# Designing a nanobody against a bacterial TusA family sulfurtransferase

Target, a sulfurtransferase TusA family protein from bacteria: MATAKPDWSCTHEFDGGEKECGELLLDLRLYFDPLEAGARVCVIANDPGAWIDLPAWCRVTGHRLLDKVHPFYLIEKKSI

Starting nanobody, numbered sequentially along the chain: QVQLQESGGGLVQAGGSLRLSCTYSGQTSSIEDMGWFRQAPGKERETVATIERIGGRTQYADAVKGRFTISRDNAKDTVYLEMNSLKPEDTAVYYCASESRGTYQFYSGNWGQGTQVTVSS

Modelled complex:
């Protein structure tokens, strides 16, 4: 999809590019680990599978998926 | 687990129209978002259209804007994809999908089995 980035209030951006979900999620874990609780990351993930996999990743990690407009996903770093 | 059943695929001439249906049922009726995806032979699956449960916000791939319309009928637990001005490039297996936006630990997104759409020139 060639969709314009939503007007979200992001503290960080993560460009996952064309990464497939296995590599994408590994890189996301490493990116999120040092972030402060409440950091809002605009994630770019062009892999169509991300539409299912990023919400699932948020459920497993406890991060909050605040919005998704593929290929853009707004994810908030969990508090604890 | 949500069960998804696609129907309405078939063979159609270029310029023609088809309406795909996706009926959902299962352990919960509170499906958050729905989408249509497609995969042509030898290609990766791609997003076609999505619709949010709350508010009904829709999104379309550029290749189908103005030709395809996604809609939902909550009384029938069904999501539709109306496809007009079909092109040979629209030939693919079309999949319905559901997703809860990460809000429920025990509920995960699901894919349907797919329905074949073939557009002949």
């Amino acid at each position: 999809m060639a969709t314009a980035k939503p007007d979200w209030s992001c503290t960080h951006e993560f460009d996952g590019g064309e990464k497939e979900c296995g590599e994408l999620l590994l890189d996301l874990r490493l990116y999120f680990d040092p972030l402060e609780a409440g950091a809002r990351v605009c994630v770019i993930a062009n892999d169509p599978g991300a539409w299912i996999d990023l919400p699932a990743w948020c459920r497993v990690t406890g991060h909050r998926l605040l919005d998704k407009v593929h290929p853009f996903y707004l994810i908030e770093k969990k508090s604890i | 687990q949500v069960q998804l059943q696609e129907s309405g695929g078939g063979l159609v001439q270029a310029g023609g129209s088809l309406r795909l249906s996706c009926t959902y049922s299962g352990q919960t009726s509170s499906i958050e978002d729905m989408g249509w995806f497609r995969q042509a032979p030898g290609k990766e699956r791609e997003t076609v259209a999505t619709i949010e449960r709350i508010g009904g916000r829709t999104q379309y791939a550029d290749a189908v804007k103005g030709r395809f319309t996604i809609s939902r009928d909550n009384a029938k637990d069904t999501v539709y994809l109306e496809m007009n001005s079909l092109k040979p490039e629209d030939t693919a297996v079309y999949y319905c999908a559901s997703e809860s936006r990460g809000t429920y630990q025990f509920y995960s997104g699901n894919w349907g089995q797919g329905t074949q759409v073939t557009v002949s020139s």

All structures and binding effects described here come from computation and should not be taken as laboratory results.

## 1. E99D/R101K/S108I

With E99D/R101K/S108I in CDR3, the variant ranked worse than the starting nanobody, which remained the template (the best design so far). Binder E99 had lain against target W51 and P55 and formed a salt bridge with target R59, while binder R101 paired with target D67. Binder S108 had no consistent contact. The variant could not be placed reliably on the target. Aspartate and lysine preserve charge but shorten reach, which may have mattered, although the changes were not separated.

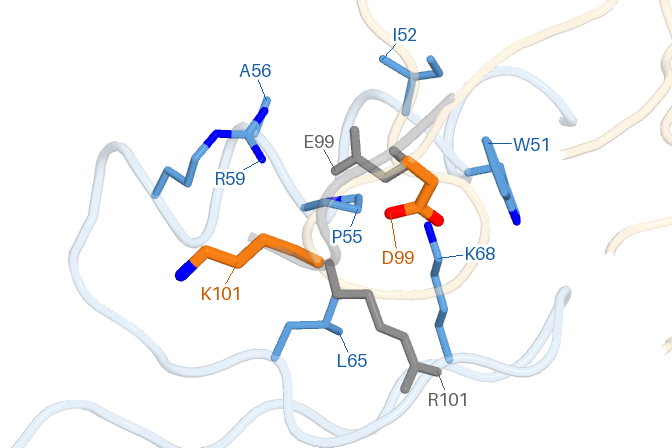
E99D and R101K laid onto the template's pose near target W51, P55, R59 and K68, with old side chains gray, new ones orange and target residues blue. Only one of the repeated predictions is pictured each time, with dashes for its possible hydrogen bonds; the text counts only contacts that most of the models share.

## 2. S98N/S100R/Y107V

The CDR3 changes S98N/S100R/Y107V gave a predicted loss. In the template, binder S98 grazed target W51 and I52, and binder S100 and Y107 sat at the edge of target R59. No dependable binding arrangement emerged for the variant. An arginine at position 100 might have been repelled by target R59, but any of the changes could have contributed.

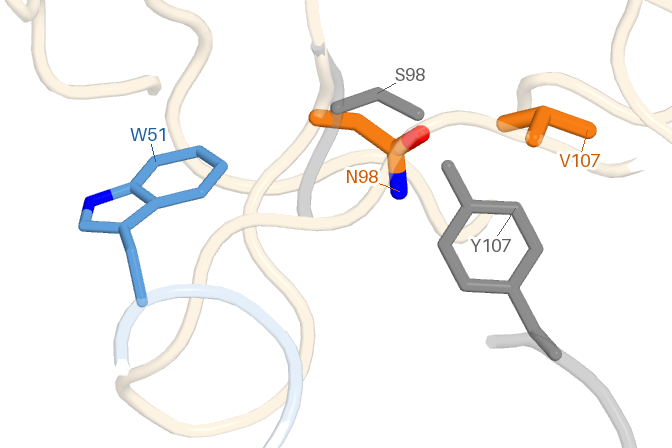
Y107V and S98N superimposed on the template's pose, with target W51.

## 3. S98L

S98L alone ranked worse. The binder's small serine had only brushed target W51 and I52, and with leucine the position of the nanobody became uncertain. A hydrophobic residue might seem suited to such neighbors, but its branched bulk may have crowded the site or disturbed CDR3.

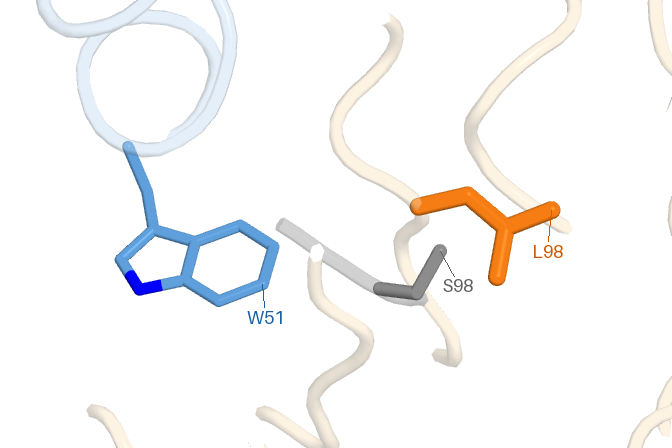
S98L beside target W51.

## 4. R57E

The modelled interface deteriorated with R57E in CDR2. Binder R57 had formed a salt bridge with D67, on a strand of the target, and the variant found no convincing fit. Reversing the charge probably turned attraction into repulsion, especially as binder E52 already lay near the same aspartate.

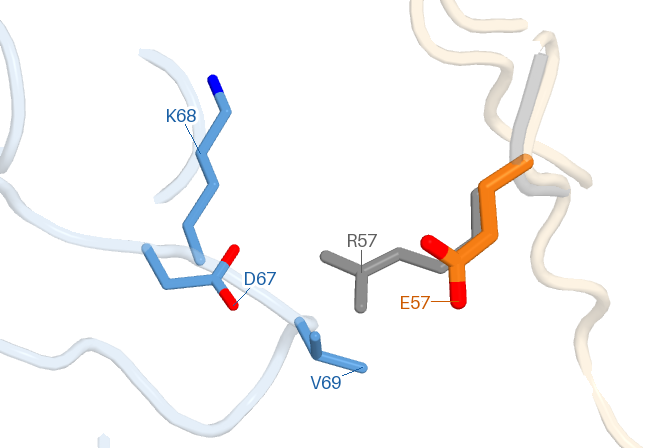
R57E laid onto the template's pose near target D67, K68 and V69.

## 5. G109P

Introducing G109P in CDR3 produced a predicted loss. Binder G109 had made only glancing contact with target I52, yet the proline variant could not be positioned with confidence. Glycine permits backbone angles that proline forbids, so altered loop shape was a likelier cause than the loss of that contact.

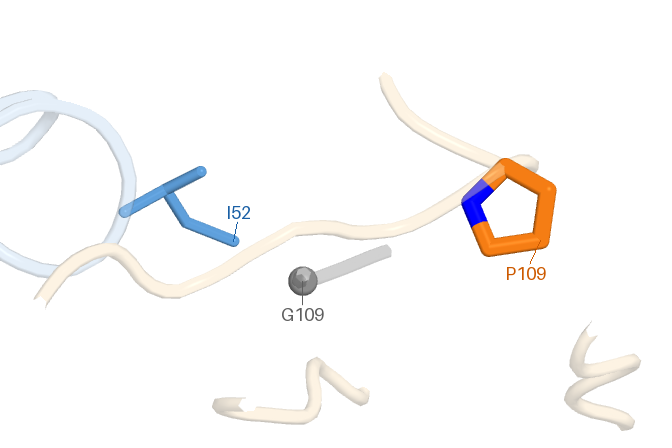
G109P overlaid on the template's pose beside target I52.

## 6. R101E/Y107W

The CDR3 pair R101E/Y107W ranked below the template. Binder R101 had paired with target D67, and binder Y107 had skimmed target R59. The variant had no reliable placement. Glutamate could have been repelled by the aspartate, and tryptophan could have been too large, but their effects were not distinguished.

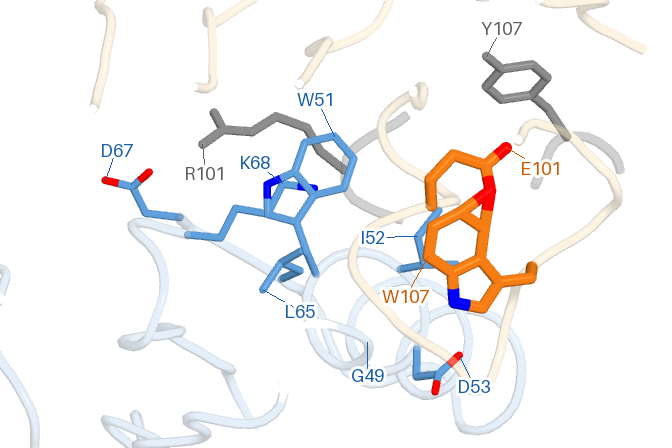
R101E and Y107W on the template's pose, with target residues including W51, I52, D53 and D67.

## 7. M34L/R101H

M34L/R101H left the ranking essentially unchanged, and the template was kept. In CDR1, leucine grazed target W51 just as methionine had. In CDR3, histidine gave up the salt bridge to target D67 and only brushed target R59 and K68. This suggested that the bridge from binder R101 was dispensable, unlike the position 57 arginine in variant 4.

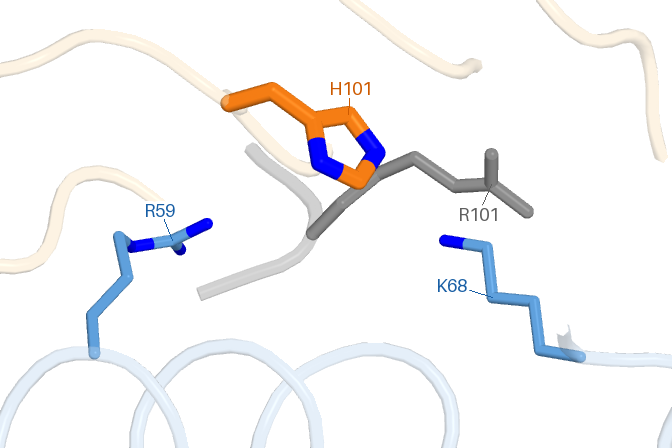
R101H near target R59 and K68, with the template laid onto the variant's pose.

## 8. R53M/I54R/R101Y

Combining R53M/I54R/R101Y made the modelled interface deteriorate. Binder R53 and I54, in CDR2, had no persistent target contacts, while binder R101 had paired with target D67. The variant's location on the target was unresolved. Since variant 7 had tolerated losing that bridge, tyrosine's bulk or an indirect effect on CDR2 seemed more plausible.

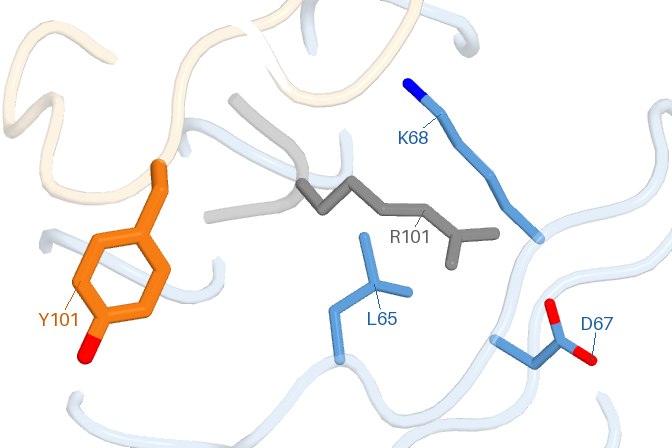
R101Y superimposed on the template's pose near target L65, D67 and K68.

## 9. R53M

On its own, R53M gave a predicted gain and became the template. Neither arginine nor methionine at this CDR2 position touched the target consistently. Elsewhere, binder F106 settled against target L25, and binder A97 drew back from target W51. The effect was presumably indirect, perhaps through loop rearrangement. It also pointed to I54R, R101Y or their combination as the difficulty in variant 8.

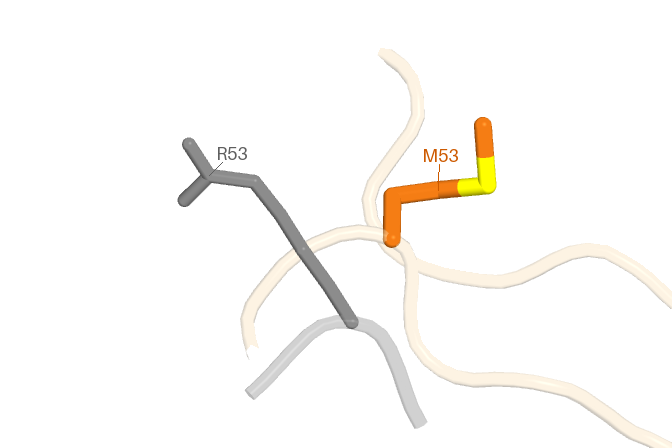
R53M, with no target residue close enough to be drawn.

## 10. E99T/Y104D/F106R

The CDR3 variant E99T/Y104D/F106R ranked far worse. In the new template, binder E99 rested on target W51 and P55 and formed salt bridges with target R59 and K68. Binder Y104 covered target R59 and V60, and binder F106 lay against target L25 and W57. No credible arrangement remained. Removing the acid while putting charges against largely nonpolar surfaces offered several possible causes.

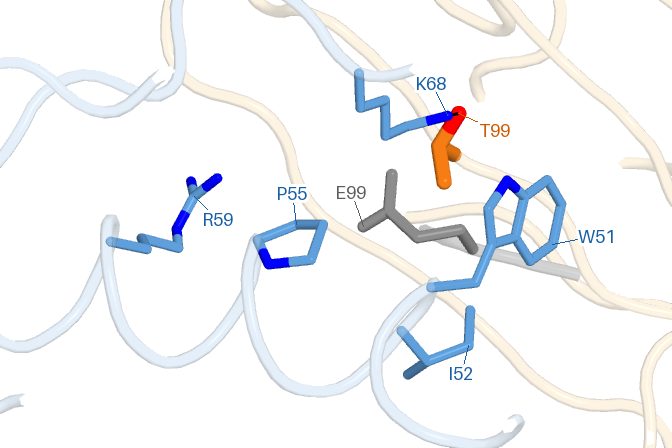
E99T among target W51, I52, P55, R59 and K68.

## 11. T50Y/A97L

A large predicted loss followed T50Y/A97L. Binder T50, in CDR2, had rested against target W51, which binder A97, in CDR3, approached only lightly. The variant could not be seated reliably. Enlarging both residues may have left too little room for the target's tryptophan, though neither change was tested alone.

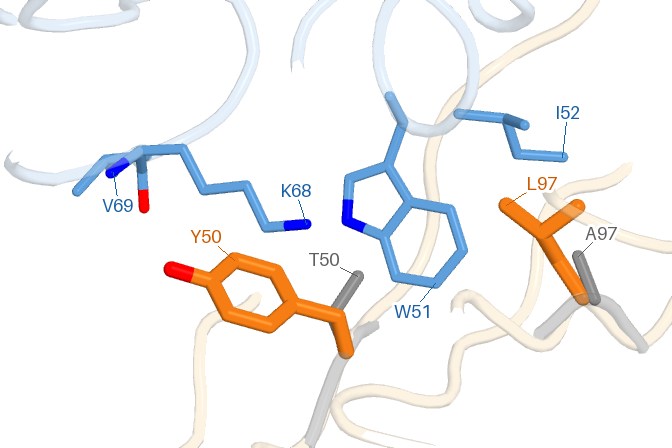
T50Y and A97L laid onto the template's pose near target W51, I52, K68 and V69.

## 12. E99I

With E99I alone, the modelled interface deteriorated sharply, and no trustworthy placement was found. Isoleucine could in principle have kept the binder's nonpolar contact with target W51 and P55, but it could not pair with target R59 and K68. The position therefore appeared to need glutamate's charge, its long unbranched shape, or both, consistent with variants 1 and 10.

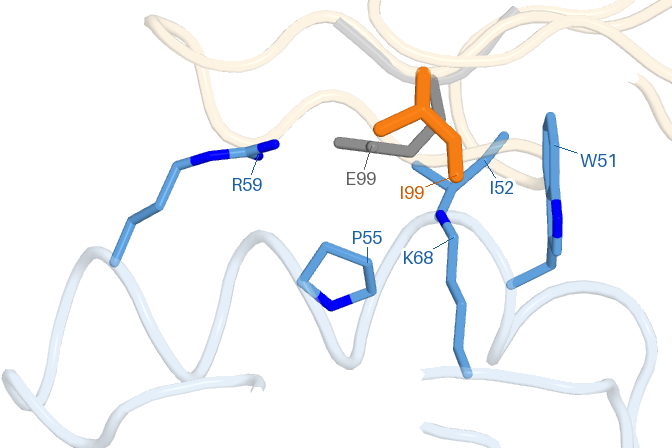
E99I overlaid on the template's pose, with target W51, P55, R59 and K68.

## 13. T50F/S98N

T50F/S98N ranked better and was carried forward. Where binder T50 had contacted target W51, phenylalanine also reached target M1 and H70. Binder N98 grazed target W51 and I52, as serine had. In the framework, binder T47 gained contact with target M1 and P48, while binder D62 lost contact with target A2. The broader aromatic packing was the likelier source of the predicted gain, but the changes were not separated.

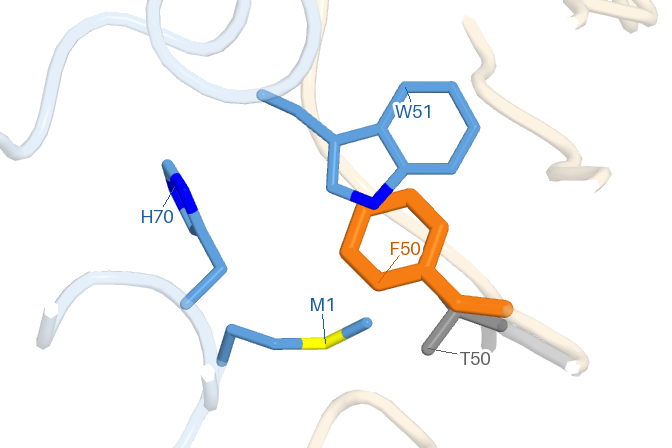
T50F beside target M1, W51 and H70.

## 14. D33S/E99F/R101L

The changes D33S/E99F/R101L brought a large predicted loss. Binder D33, in CDR1, had lain against target W51 and paired with target K68, and binder E99 had bridged to target R59 and K68. Binder R101 by now only skimmed target R59. The variant had no well-defined position. Stripping the acids away from this basic patch was a plausible cause, in keeping with variant 12.

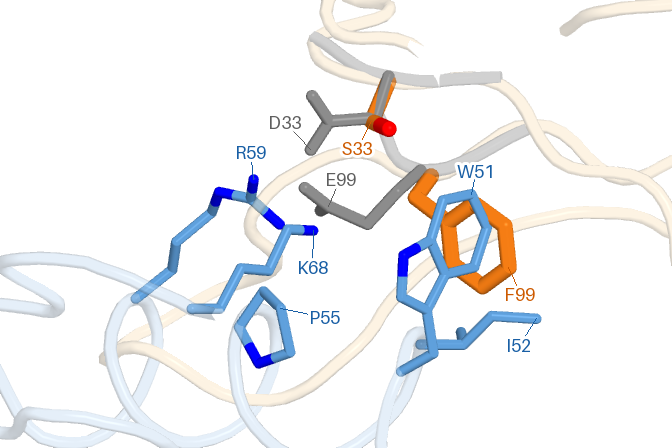
E99F and D33S on the template's pose near target W51, P55, R59 and K68.

## 15. Y104I/Q105E/Y107R

The modelled interface improved with Y104I/Q105E/Y107R in CDR3, and this variant became the template. Binder I104 nestled against target V60, which tyrosine had only grazed in the preceding template. Binder position 105 shifted its light contacts from target I52 and D53 to D53 and A56. Binder R107 stayed marginally in touch with target D53, losing the backbone hydrogen bond made by Y107, while binder T103 gained one to target R59. A better nonpolar fit and a resettled loop may have helped, but no single change could be credited.

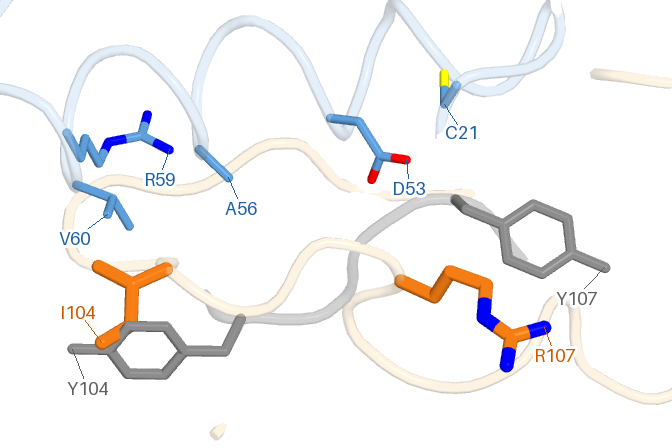
Y104I and Y107R with target residues including D53, A56, R59 and V60.

## 16. D33V

D33V in CDR1 ranked far below the template. Binder D33 had combined contact with target W51 and a salt bridge to target K68, and the valine variant could not be located with any certainty. Valine is similar in size but branched and uncharged, so the result suggested that nonpolar contact could not substitute for pairing with the lysine.

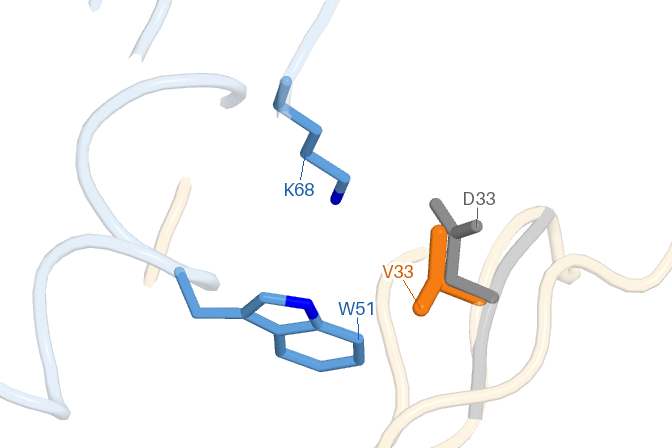
D33V laid onto the template's pose beside target W51 and K68.

## 17. F50Y/Q59D/F106W

Together, F50Y/Q59D/F106W caused a large predicted loss. Binder F50 had contacted target M1, W51 and H70, and binder F106 had fitted against target L25, A56 and W57. Binder Q59, in CDR2, had rested on target V69 and hydrogen-bonded to the backbone of target H70. No reliable complex was obtained. The larger aromatics may have overfilled their sites, and aspartate is shorter than glutamine and lacks its hydrogen-bond donor.

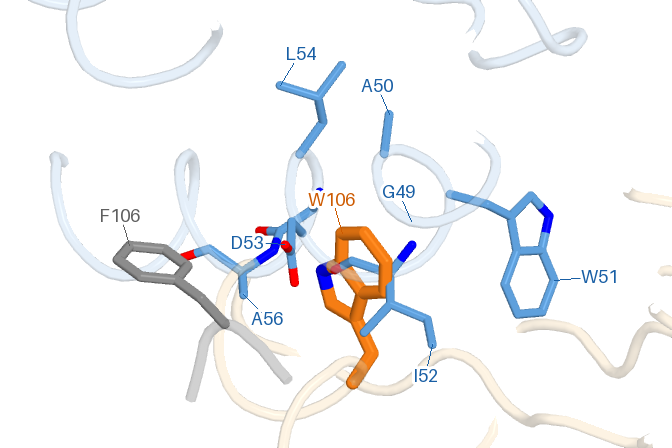
F106W superimposed on the template's pose near target residues including W51, I52, D53 and A56.

## 18. T103D

The modelled interface deteriorated markedly with T103D in CDR3. Binder T103 had made a backbone hydrogen bond with target R59, and the variant's placement became unreliable. An acid near an arginine might have looked attractive, and the contacts did not explain the result. Aspartate may have favored a different loop shape.

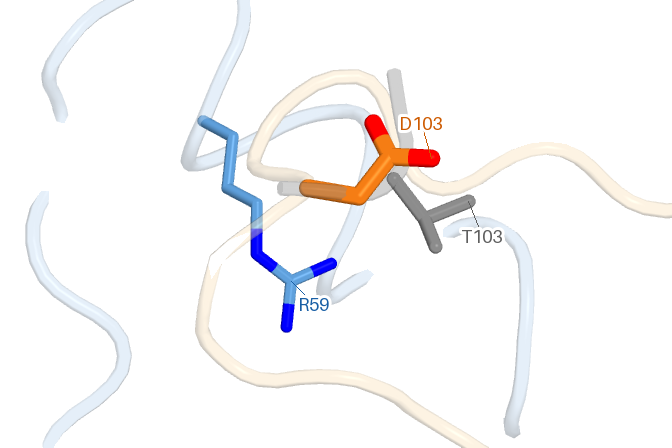
T103D overlaid on the template's pose beside target R59.

## 19. F50Q/R101K/T103F

F50Q/R101K/T103F ranked far worse. Binder Q50 hydrogen-bonded to target W51 but lost phenylalanine's packing against target M1, W51 and H70. Binder K101 grazed target R59 as arginine had, while binder F103 lay against target I52, without the backbone bond to target R59.

Binder E32 gained a salt bridge to target R59, binder R45 replaced T47 against target P48, and binder E44 approached the like-charged target E18. Binder R57 and Q59 lost their hydrogen bonds to the backbone of target K68 and H70. The nanobody appeared to have shifted, with new contacts failing to compensate for those lost.

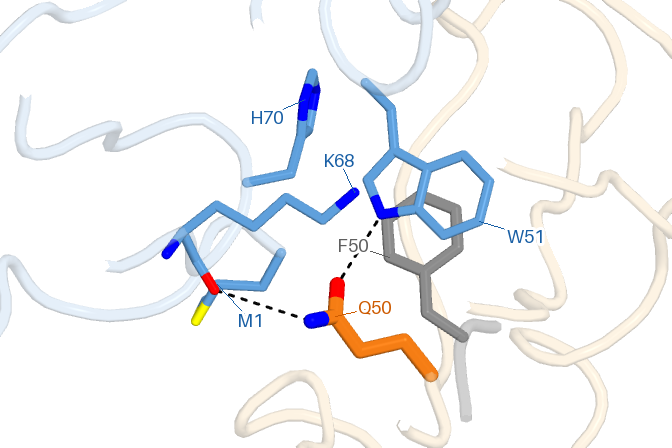
F50Q near target M1, W51, K68 and H70.

## The final design

Variant 15 was the best overall, carrying T50F/R53M/S98N/Y104I/Q105E/Y107R. It ranked far better than the starting nanobody, although confidence in its predicted interface was only moderate.

Final sequence: QVQLQESGGGLVQAGGSLRLSCTYSGQTSSIEDMGWFRQAPGKERETVAFIEMIGGRTQYADAVKGRFTISRDNAKDTVYLEMNSLKPEDTAVYYCANESRGTIEFRSGNWGQGTQVTVSS

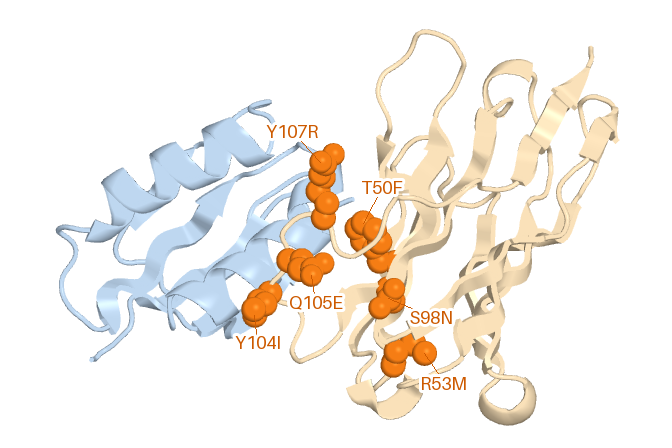
The whole final complex, with the target pale blue, the binder pale orange and side chains that differ from the start as orange spheres.

## What this target wants from a binder

The predictions favored surrounding the target's helical W51 with both aromatic and acidic residues. Binder F37 and F50 supplied the rings, while binder D33 and E99 lay against the tryptophan and paired with target K68, with E99 also reaching target R59. Along the target's strand, the favored design had arginine at binder position 57 for target D67, and glutamine at binder position 59 for the backbone of target H70.

Nonpolar side chains completed the modelled interface: binder I104 against target V60, binder F106 against target L25, A56 and W57, and binder W111 against target I52. Support for these rested on contacts and combined changes. Methionine was favored at binder position 53, apparently indirectly, and position 101 tolerated histidine.

The clearest changes to avoid, according to the predictions, were hydrophobic replacements for binder D33 or E99, charge reversal at R57, and aspartate at T103. Leucine at binder position 98 and proline at 109 were also disfavored, so even residues with little target contact could not be changed freely.